Molecular recognition of a CdiI immunity protein by a nanobody

The starting design is a nanobody (VHH) that rests CDR2 and nearby framework against a helix and a strand of its target, a CdiI immunity protein domain-containing protein from Allonocardiopsis opalescens. All structures here are computed, and the effect of each substitution is inferred from the modelled interface rather than measured.

Target sequence: MAGPFWRKNKDASFAVLLSVVESYYHPETPPDGGAKLHRLVHRVGHEHVSSQVHDIPKFLDQLRAAIADPSQIPGDALDDAADFEDGSDEAFLARVWHDIYPGRPLPTADSGNGDSRAGPG

Starting nanobody: QVQLQESGGGLVQAGGSLRLSCAASGSTSGIGEMGWYRQAPGKQRELVAVIEDKVLLYADSVKGRFTISRDNAKNTVYLQMDSLRPEDTAVYYCNALVLRGRPESYWGQGTQVTVSS

Computed backbone of the complex, before any changes:
């Protein structure tokens, strides 16, 4: 009756990640979602602008955490949000990362050390 | 091909309001988003506001003072500018973006907005 938990509670675990991938990757959305997300992320990162529909800095934080340990995502929530055919949460998350950051290596638990991640720019 | 025509710029006192309009013509069915950018002398052009079917982005410096809207029947985008400040002085450009594989932007010629103190 009510929608999925990430629509109801923005503070729930990975809710922002789930909301963004639902908006751009679910099969009922236009097929250019990766390119649109790429452009949105880089506009927010390189201009003093705010998305009116998504918390992009929090999305990126949650994306990095999910790539480092996909088991933190509750249940089948990622597949429920995006209905992907990549074969695993890991494969889908890698595709999302590479849509945003072509050619950049996936973050790992070790790669999170030492780098200051840009906040909203 | 998309052609964009801005109107509504001018000189206004600080605290005042202006409303910009931008009419799109030509091959408009492929437009995915429209928006407003501005450029002050000696500065890079910066995003002001972008709209798809809903408002997508505002610059932090204008949020709460400017409102973007779109009339799809007229292929026209508007920027309502309230509580204007001298730092809003710039040439304002309309932009339309077509997303068909390689993104393609179309720009108007610009309209001057000057805000005096």
């Amino acid at each position: 009756m009510a929608g999925p938990f990430w629509r109801k509670n923005k503070d729930a675990s990975f809710a922002v990640l789930l909301s963004v991938v639902e908006s751009y990757y679910h099969p009922e959305t236009p097929p250019d979602g990766g390119a649109k997300l790429h452009r949105l992320v880089h506009r927010v990162g390189h201009e003093h602008v705010s998305s009116q529909v998504h918390d992009i800095p929090k999305f990126l934080d949650q994306l990095r955490a999910a790539i480092a340990d996909p088991s933190q995502i509750p249940g089948d929530a990622l597949d429920d949000a995006a209905d992907f055919e990549d074969g695993s949460d890991e494969a889908f998350l890698a595709r999302v990362w590479h849509d945003i950051y072509p050619g950049r290596p996936l973050p790992t638990a070790d790669s999170g050390n030492g780098d200051s991640r840009a906040g909203p720019g | 091909q998309v052609q964009l025509q801005e109107s509504g710029g001018g000189l206004v006192q600080a605290g005042g309001s202006l409303r910009l309009s931008c009419a799109a013509s030509g091959s408009t069915s492929g437009i995915g988003e429209m928006g407003w950018y501005r450029q002050a002398p000696g500065k890079q052009r910066e995003l002001v506001a972008v709209i798809e079917d809903k408002v997508l982005l505002y610059a932090d410096s204008v949020k709460g003072r400017f409102t973007i809207s779109r009339d799809n029947a007229k292929n026209t985008v508007y920027l309502q500018m309230d509580s204007l400040r001298p730092e809003d002085t710039a040439v304002y450009y309309c932009n339309a973006l077509v997303l068909r594989g390689r993104p393609e932007s179309y720009w108007g010629q610009g309209t001057q907005v000057t805000v005096s103190s």

Numbering is sequential along each chain. On the target helix, Arg39 and Arg43 form salt bridges with the nanobody's Glu33, and Arg43 also hydrogen-bonds to framework Tyr37. Along the strand, the nanobody's Leu56, Tyr58 and Asp60 pair backbone to backbone with target Gln52, Ser50 and His48, respectively. Nanobody Leu57 lies between helix and strand.

Each variant is made from, and compared with, the working design, meaning the best so far. All substitutions are in the nanobody.

1. Variant p.Glu33Tyr is predicted to be strongly affinity-lowering. This CDR1 glutamate pairs with target Arg39 and Arg43, and with tyrosine the model finds no reliable pose. A neutral ring presumably cannot replace the carboxylate's attraction to the arginines.

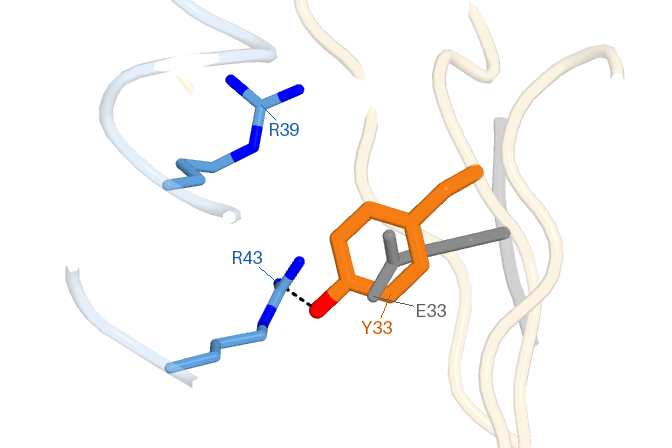
Position 33 in p.Glu33Tyr beside target Arg39 and Arg43, with the old side chain gray, the new one orange and target residues blue. Only one of the repeated predictions is pictured each time, with dashes for its possible hydrogen bonds; the discussion ignores those that don't recur across predictions.

2. Together, p.Glu33Phe and p.Leu56Thr are expected to impair binding severely. Glu33's charge goes, as does the CDR2 leucine that lies against target Leu40, and no dependable pose emerges. Losing the charge may suffice, but the effects cannot be separated.

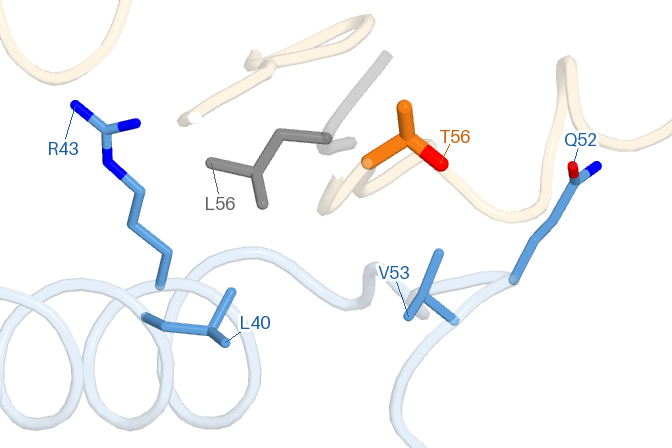
The p.Leu56Thr site with target Leu40, Arg43, Gln52 and Val53.

3. The p.Leu56Ser variant is predicted to bind the target worse. Serine keeps the backbone pairing with target Gln52 and adds a backbone hydrogen bond to Ser51, but gives up the packing on Leu40. New salt bridges from nanobody Glu52 to target Arg39 and from Asp53 to target Lys36 apparently do not repay the lost nonpolar contact.

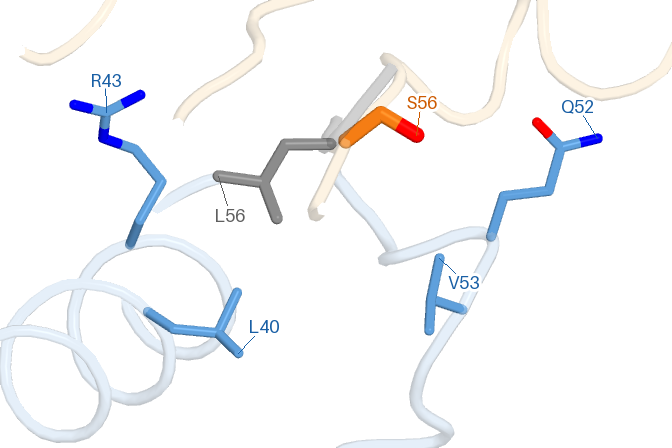
The p.Leu56Ser site with target Leu40, Arg43, Gln52 and Val53.

4. With p.Glu52Tyr, predicted binding deteriorates. The CDR2 glutamate only grazes target Lys36 and Arg39, whereas tyrosine rests on Arg39. Nanobody Lys63 gains contact with the target strand, but Asp60 stops packing on His48 and Val49. An acid may suit these basic surroundings even without close contact.

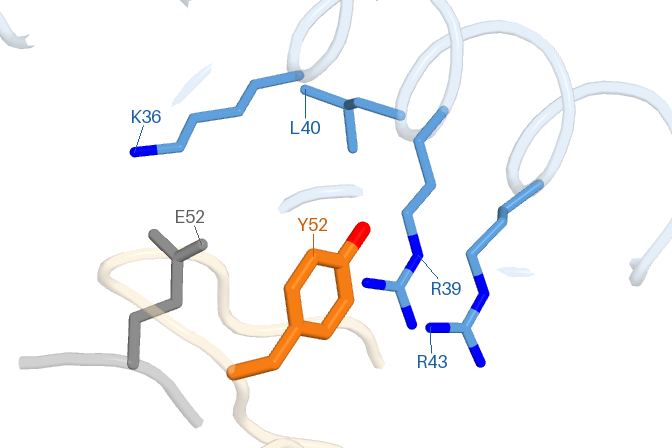
The p.Glu52Tyr site with target Lys36, Arg39, Leu40 and Arg43.

5. The form carrying p.Val55Arg and p.Leu56Asn performs far worse than the working design in the model. Val55 had brushed target Gln52 and Val53, and Leu56 had leaned on Leu40; now the complex cannot be placed with confidence. Making both CDR2 side chains polar may remove needed nonpolar surface.

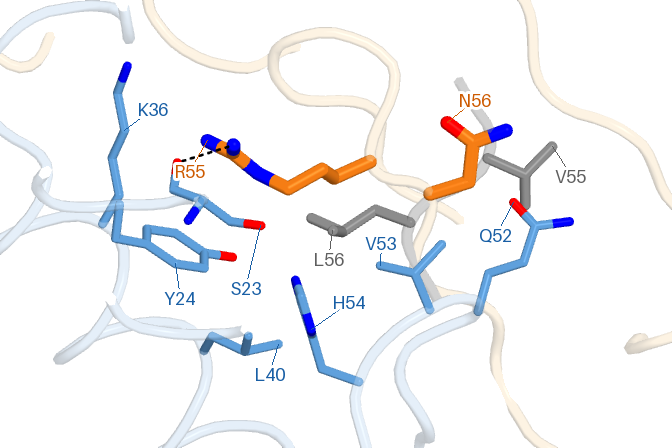
The p.Val55Arg and p.Leu56Asn sites amid target residues including Tyr24, Leu40, Gln52 and Val53.

6. Variant p.Tyr58Leu is predicted to be affinity-enhancing and becomes the working design. Like tyrosine, leucine pairs with the backbone of target Ser50 and packs on Gln52. Elsewhere, nanobody Glu52 gains a salt bridge to target Lys36, and Leu56 now packs on Gln52. The smaller side chain may let CDR2 settle more comfortably.

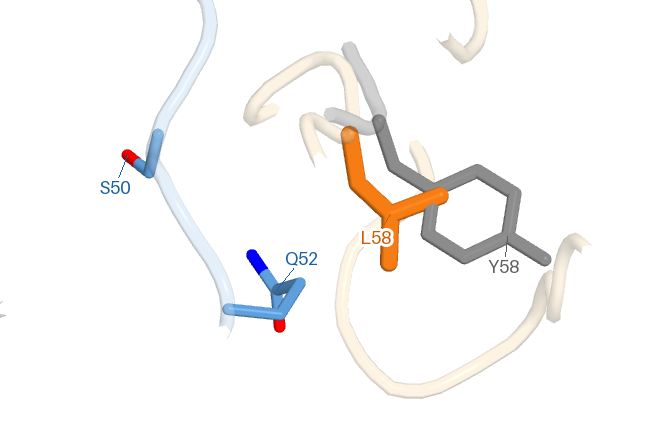
The p.Tyr58Leu site with target Ser50 and Gln52.

7. Substitution p.Ala59Phe is expected to impair binding. This CDR2 alanine hardly reaches target His48 and Val49, while phenylalanine packs on His48. No contact is seen to be lost, so the contacts leave the decline unexplained.

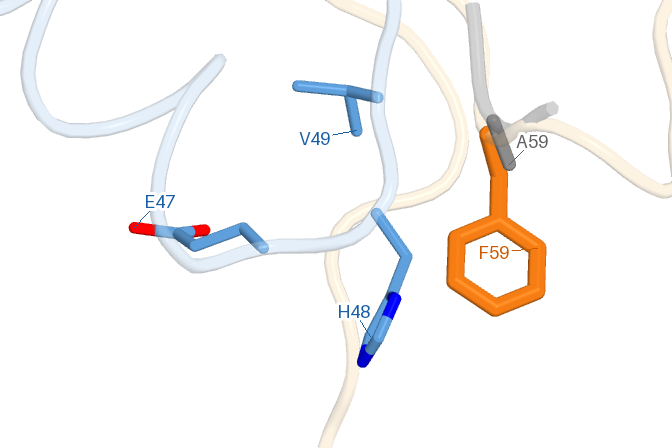
The p.Ala59Phe site with target Glu47, His48 and Val49.

8. The variant combining p.Glu52Lys and p.Leu58His is predicted to bind much worse. No trustworthy pose remains. Lysine puts a positive charge where glutamate paired with target Lys36, so repulsion is plausible, although the more polar histidine beside target Gln52 may contribute.

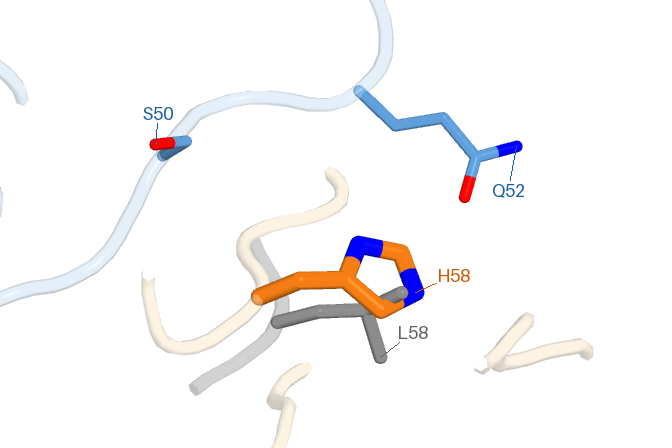
The p.Leu58His site with target Ser50 and Gln52.

9. With p.Leu56Trp and p.Leu97Phe, modelled binding declines. Tryptophan retains leucine's backbone pairing and packing with target Gln52. In CDR3, phenylalanine presses on target Arg39, which Leu97 by now only skims, and nanobody Asp53 gains a salt bridge to target Lys36. These added contacts do not account for the result.

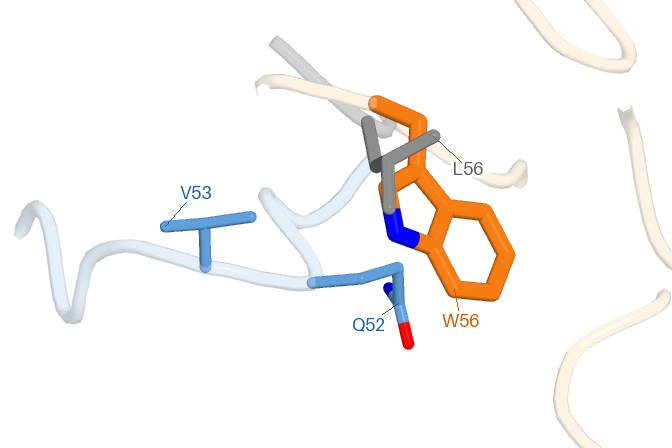
The p.Leu56Trp site with target Gln52 and Val53.

10. Against the target, the p.Glu52Met form is predicted to perform far worse than the working design. Methionine trades the salt bridge with target Lys36 for packing on Leu40. Nanobody Asp53 takes over Lys36 and Val55 also meets Leu40, while Asp60 loses its packing on target Val49. As with tyrosine, nonpolar contact seems a poor exchange for the negative charge.

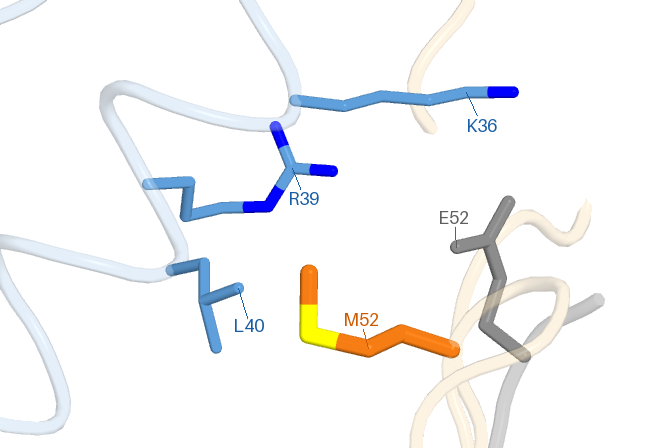
The p.Glu52Met site with target Lys36, Arg39 and Leu40.

11. Variant p.Leu56Thr, this time alone, is predicted to be affinity-lowering. Threonine keeps the backbone pairing with target Gln52 but no longer packs on it, and a new salt bridge from nanobody Glu52 to target Arg39 does not compensate. Like serine, it may be too short and polar here.

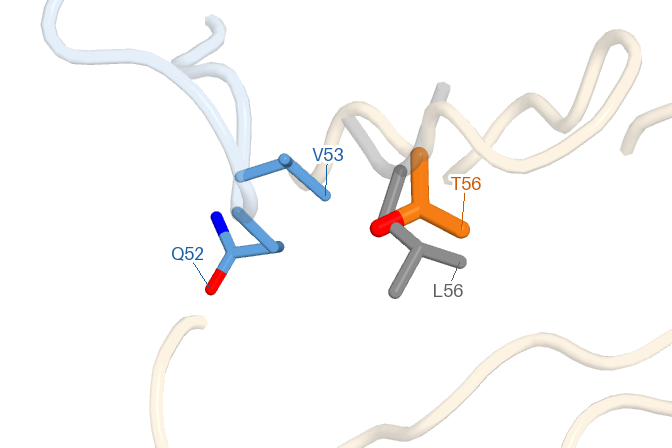
The p.Leu56Thr site with target Gln52 and Val53.

12. Together, p.Leu56Ile and p.Leu97Val are expected to impair binding severely. Isoleucine preserves the contacts with target Gln52, and valine, like leucine, stays at the fringe of Arg39. The contacts offer no explanation, though both new residues branch at the beta carbon, which could alter local conformation.

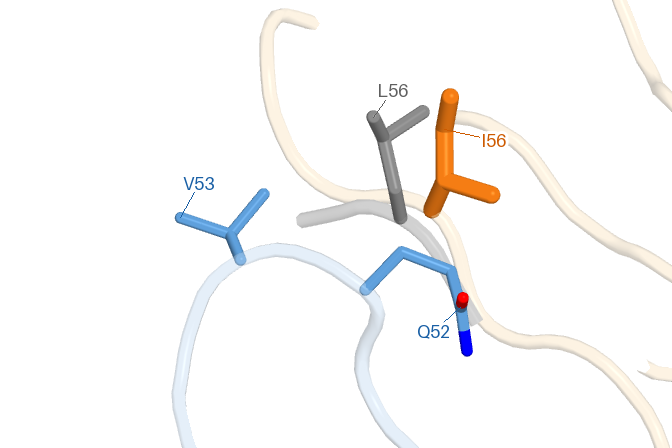
The p.Leu56Ile site with target Gln52 and Val53.

13. The variant with p.Glu52Asp and p.Val55Leu is predicted to bind better and becomes the working design. Aspartate keeps the negative charge but gives up the salt bridge to target Lys36, making no lasting contact. Leucine packs on target Leu40, whereas valine only approached Leu40 and Tyr24. The longer nonpolar reach is a plausible cause, but neither substitution is tested alone.

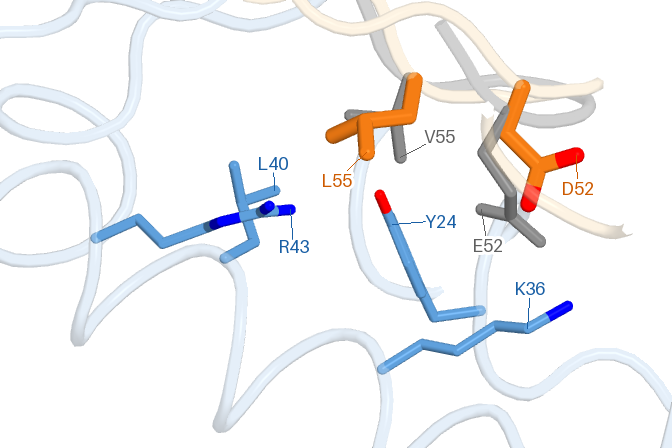
The p.Glu52Asp and p.Val55Leu sites with target Tyr24, Lys36, Leu40 and Arg43.

14. With p.Leu56Phe and p.Leu57Phe, predicted binding deteriorates sharply. Leu56 had rested on target Gln52, and Leu57 had nestled among Leu40, Arg43 and Ser51. The model no longer settles on a pose, perhaps because the rings are too bulky for the space along the helix and strand.

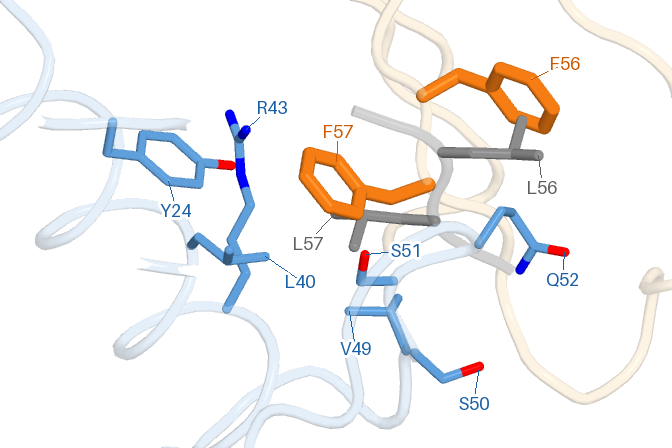
The p.Leu56Phe and p.Leu57Phe sites amid target residues including Leu40, Arg43, Ser51 and Gln52.

15. The form bearing p.Glu33Gln and p.Leu57Gln is expected to perform far worse than the working design. No convincing pose is found. One glutamine keeps glutamate's shape without its charge for target Arg39 and Arg43, and the other brings a polar amide toward target Leu40. Either could be responsible.

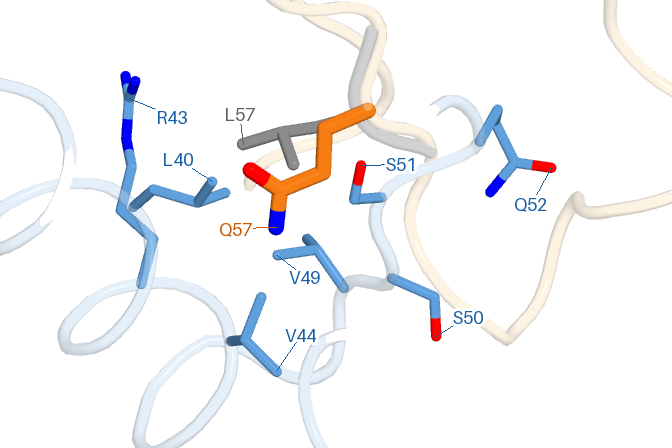
The p.Leu57Gln site, laid onto the earlier design's pose, amid target residues including Leu40, Arg43, Val49 and Ser51.

16. Variant p.Glu33Met is predicted to be strongly affinity-lowering. A pose survives, and nanobody Leu57 gains packing on target Val49, but methionine scarcely meets Arg39 and Arg43, and the salt bridges are gone. Since a flexible neutral chain also fares badly, charge appears to be what this position supplies.

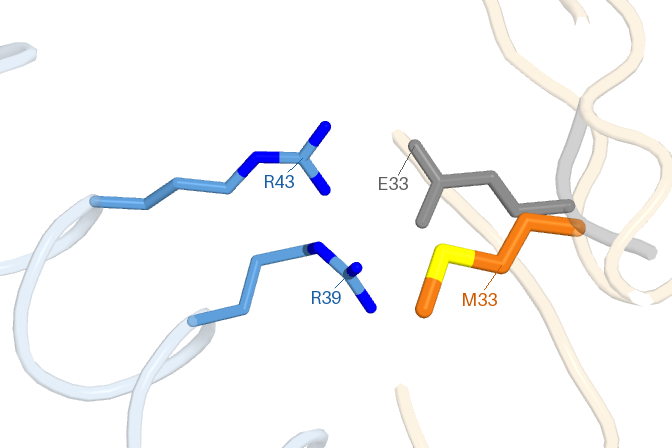
The p.Glu33Met site with target Arg39 and Arg43.

17. Together, p.Lys54Gly and p.Leu56Thr are expected to impair binding greatly. The CDR2 lysine lies loosely near target Ser23, Tyr24 and their surroundings; glycine makes a backbone hydrogen bond to Tyr24. Threonine here retains leucine's contacts with target Gln52. Despite further contacts along the strand, nanobody Tyr37 loses its hydrogen bond to target Arg43, which may add to the cost seen earlier for threonine.

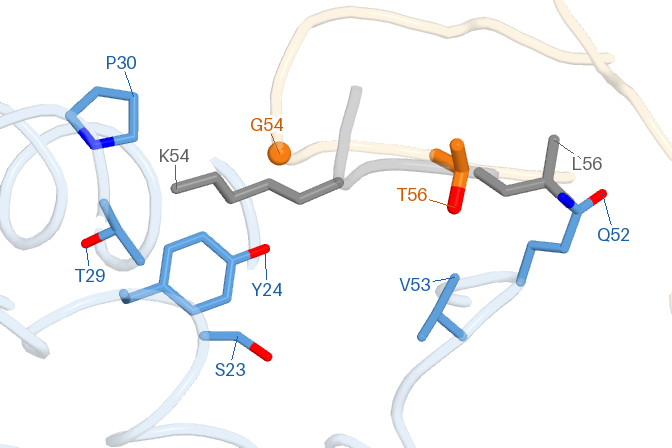
The p.Lys54Gly and p.Leu56Thr sites amid target residues including Ser23, Tyr24, Gln52 and Val53.

18. The variant with p.Leu56Thr and p.Leu58Val is predicted to bind far worse. Both residues keep their backbone pairing and their packing on target Gln52. Nanobody Asp52 and Asp53 gain salt bridges to target Arg39 and Lys36, respectively, and Lys54 gains a backbone hydrogen bond to target Tyr24. Yet the bond from Tyr37 to target Arg43 is again lost, suggesting a less favorable seating on the helix.

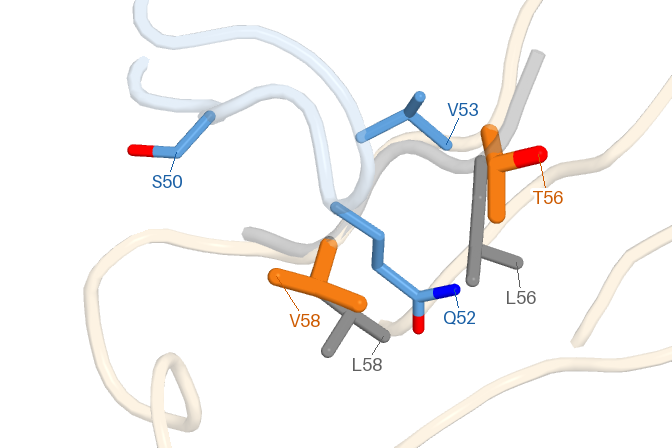
The p.Leu56Thr and p.Leu58Val sites with target Ser50, Gln52 and Val53.

The best design overall is variant 13, which carries p.Glu52Asp, p.Val55Leu and p.Tyr58Leu. It is predicted to bind far better than the starting design, although its modelled interface is only moderately confident.

Final nanobody: QVQLQESGGGLVQAGGSLRLSCAASGSTSGIGEMGWYRQAPGKQRELVAVIDDKLLLLADSVKGRFTISRDNAKNTVYLQMDSLRPEDTAVYYCNALVLRGRPESYWGQGTQVTVSS

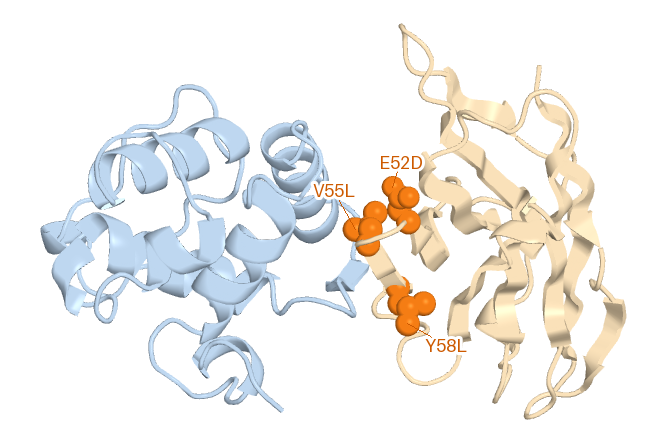
The final complex, with the target pale blue, the nanobody pale orange and side chains that differ from the start as orange spheres.

For this target, the predictions favor a binder that brings negative charge to the basic helix and pairs its backbone with the neighboring strand. Glu33 should face target Arg39 and Arg43, with Tyr37 hydrogen-bonded to Arg43. An acid is also favored at binder position 52, even without a steady salt bridge.

The preferred CDR2 has leucines from 55 to 58. Leu55 covers target Leu40, and Leu57 fits among Leu40, Arg43 and Ser51, though both positions are tested only in combination. Leu56 and Leu58 pair with the strand and pack on target Gln52. Framework Leu47 rests on target Val49, and Asp60 continues the pairing at His48.

The predictions argue against removing the charge at binder positions 33 or 52, placing a small polar residue at 56, or enlarging Ala59 to phenylalanine. Combinations with aromatic or beta-branched residues at 56 also fare poorly. Extra contacts are an unreliable guide, since several variants gain salt bridges and are still predicted to bind worse.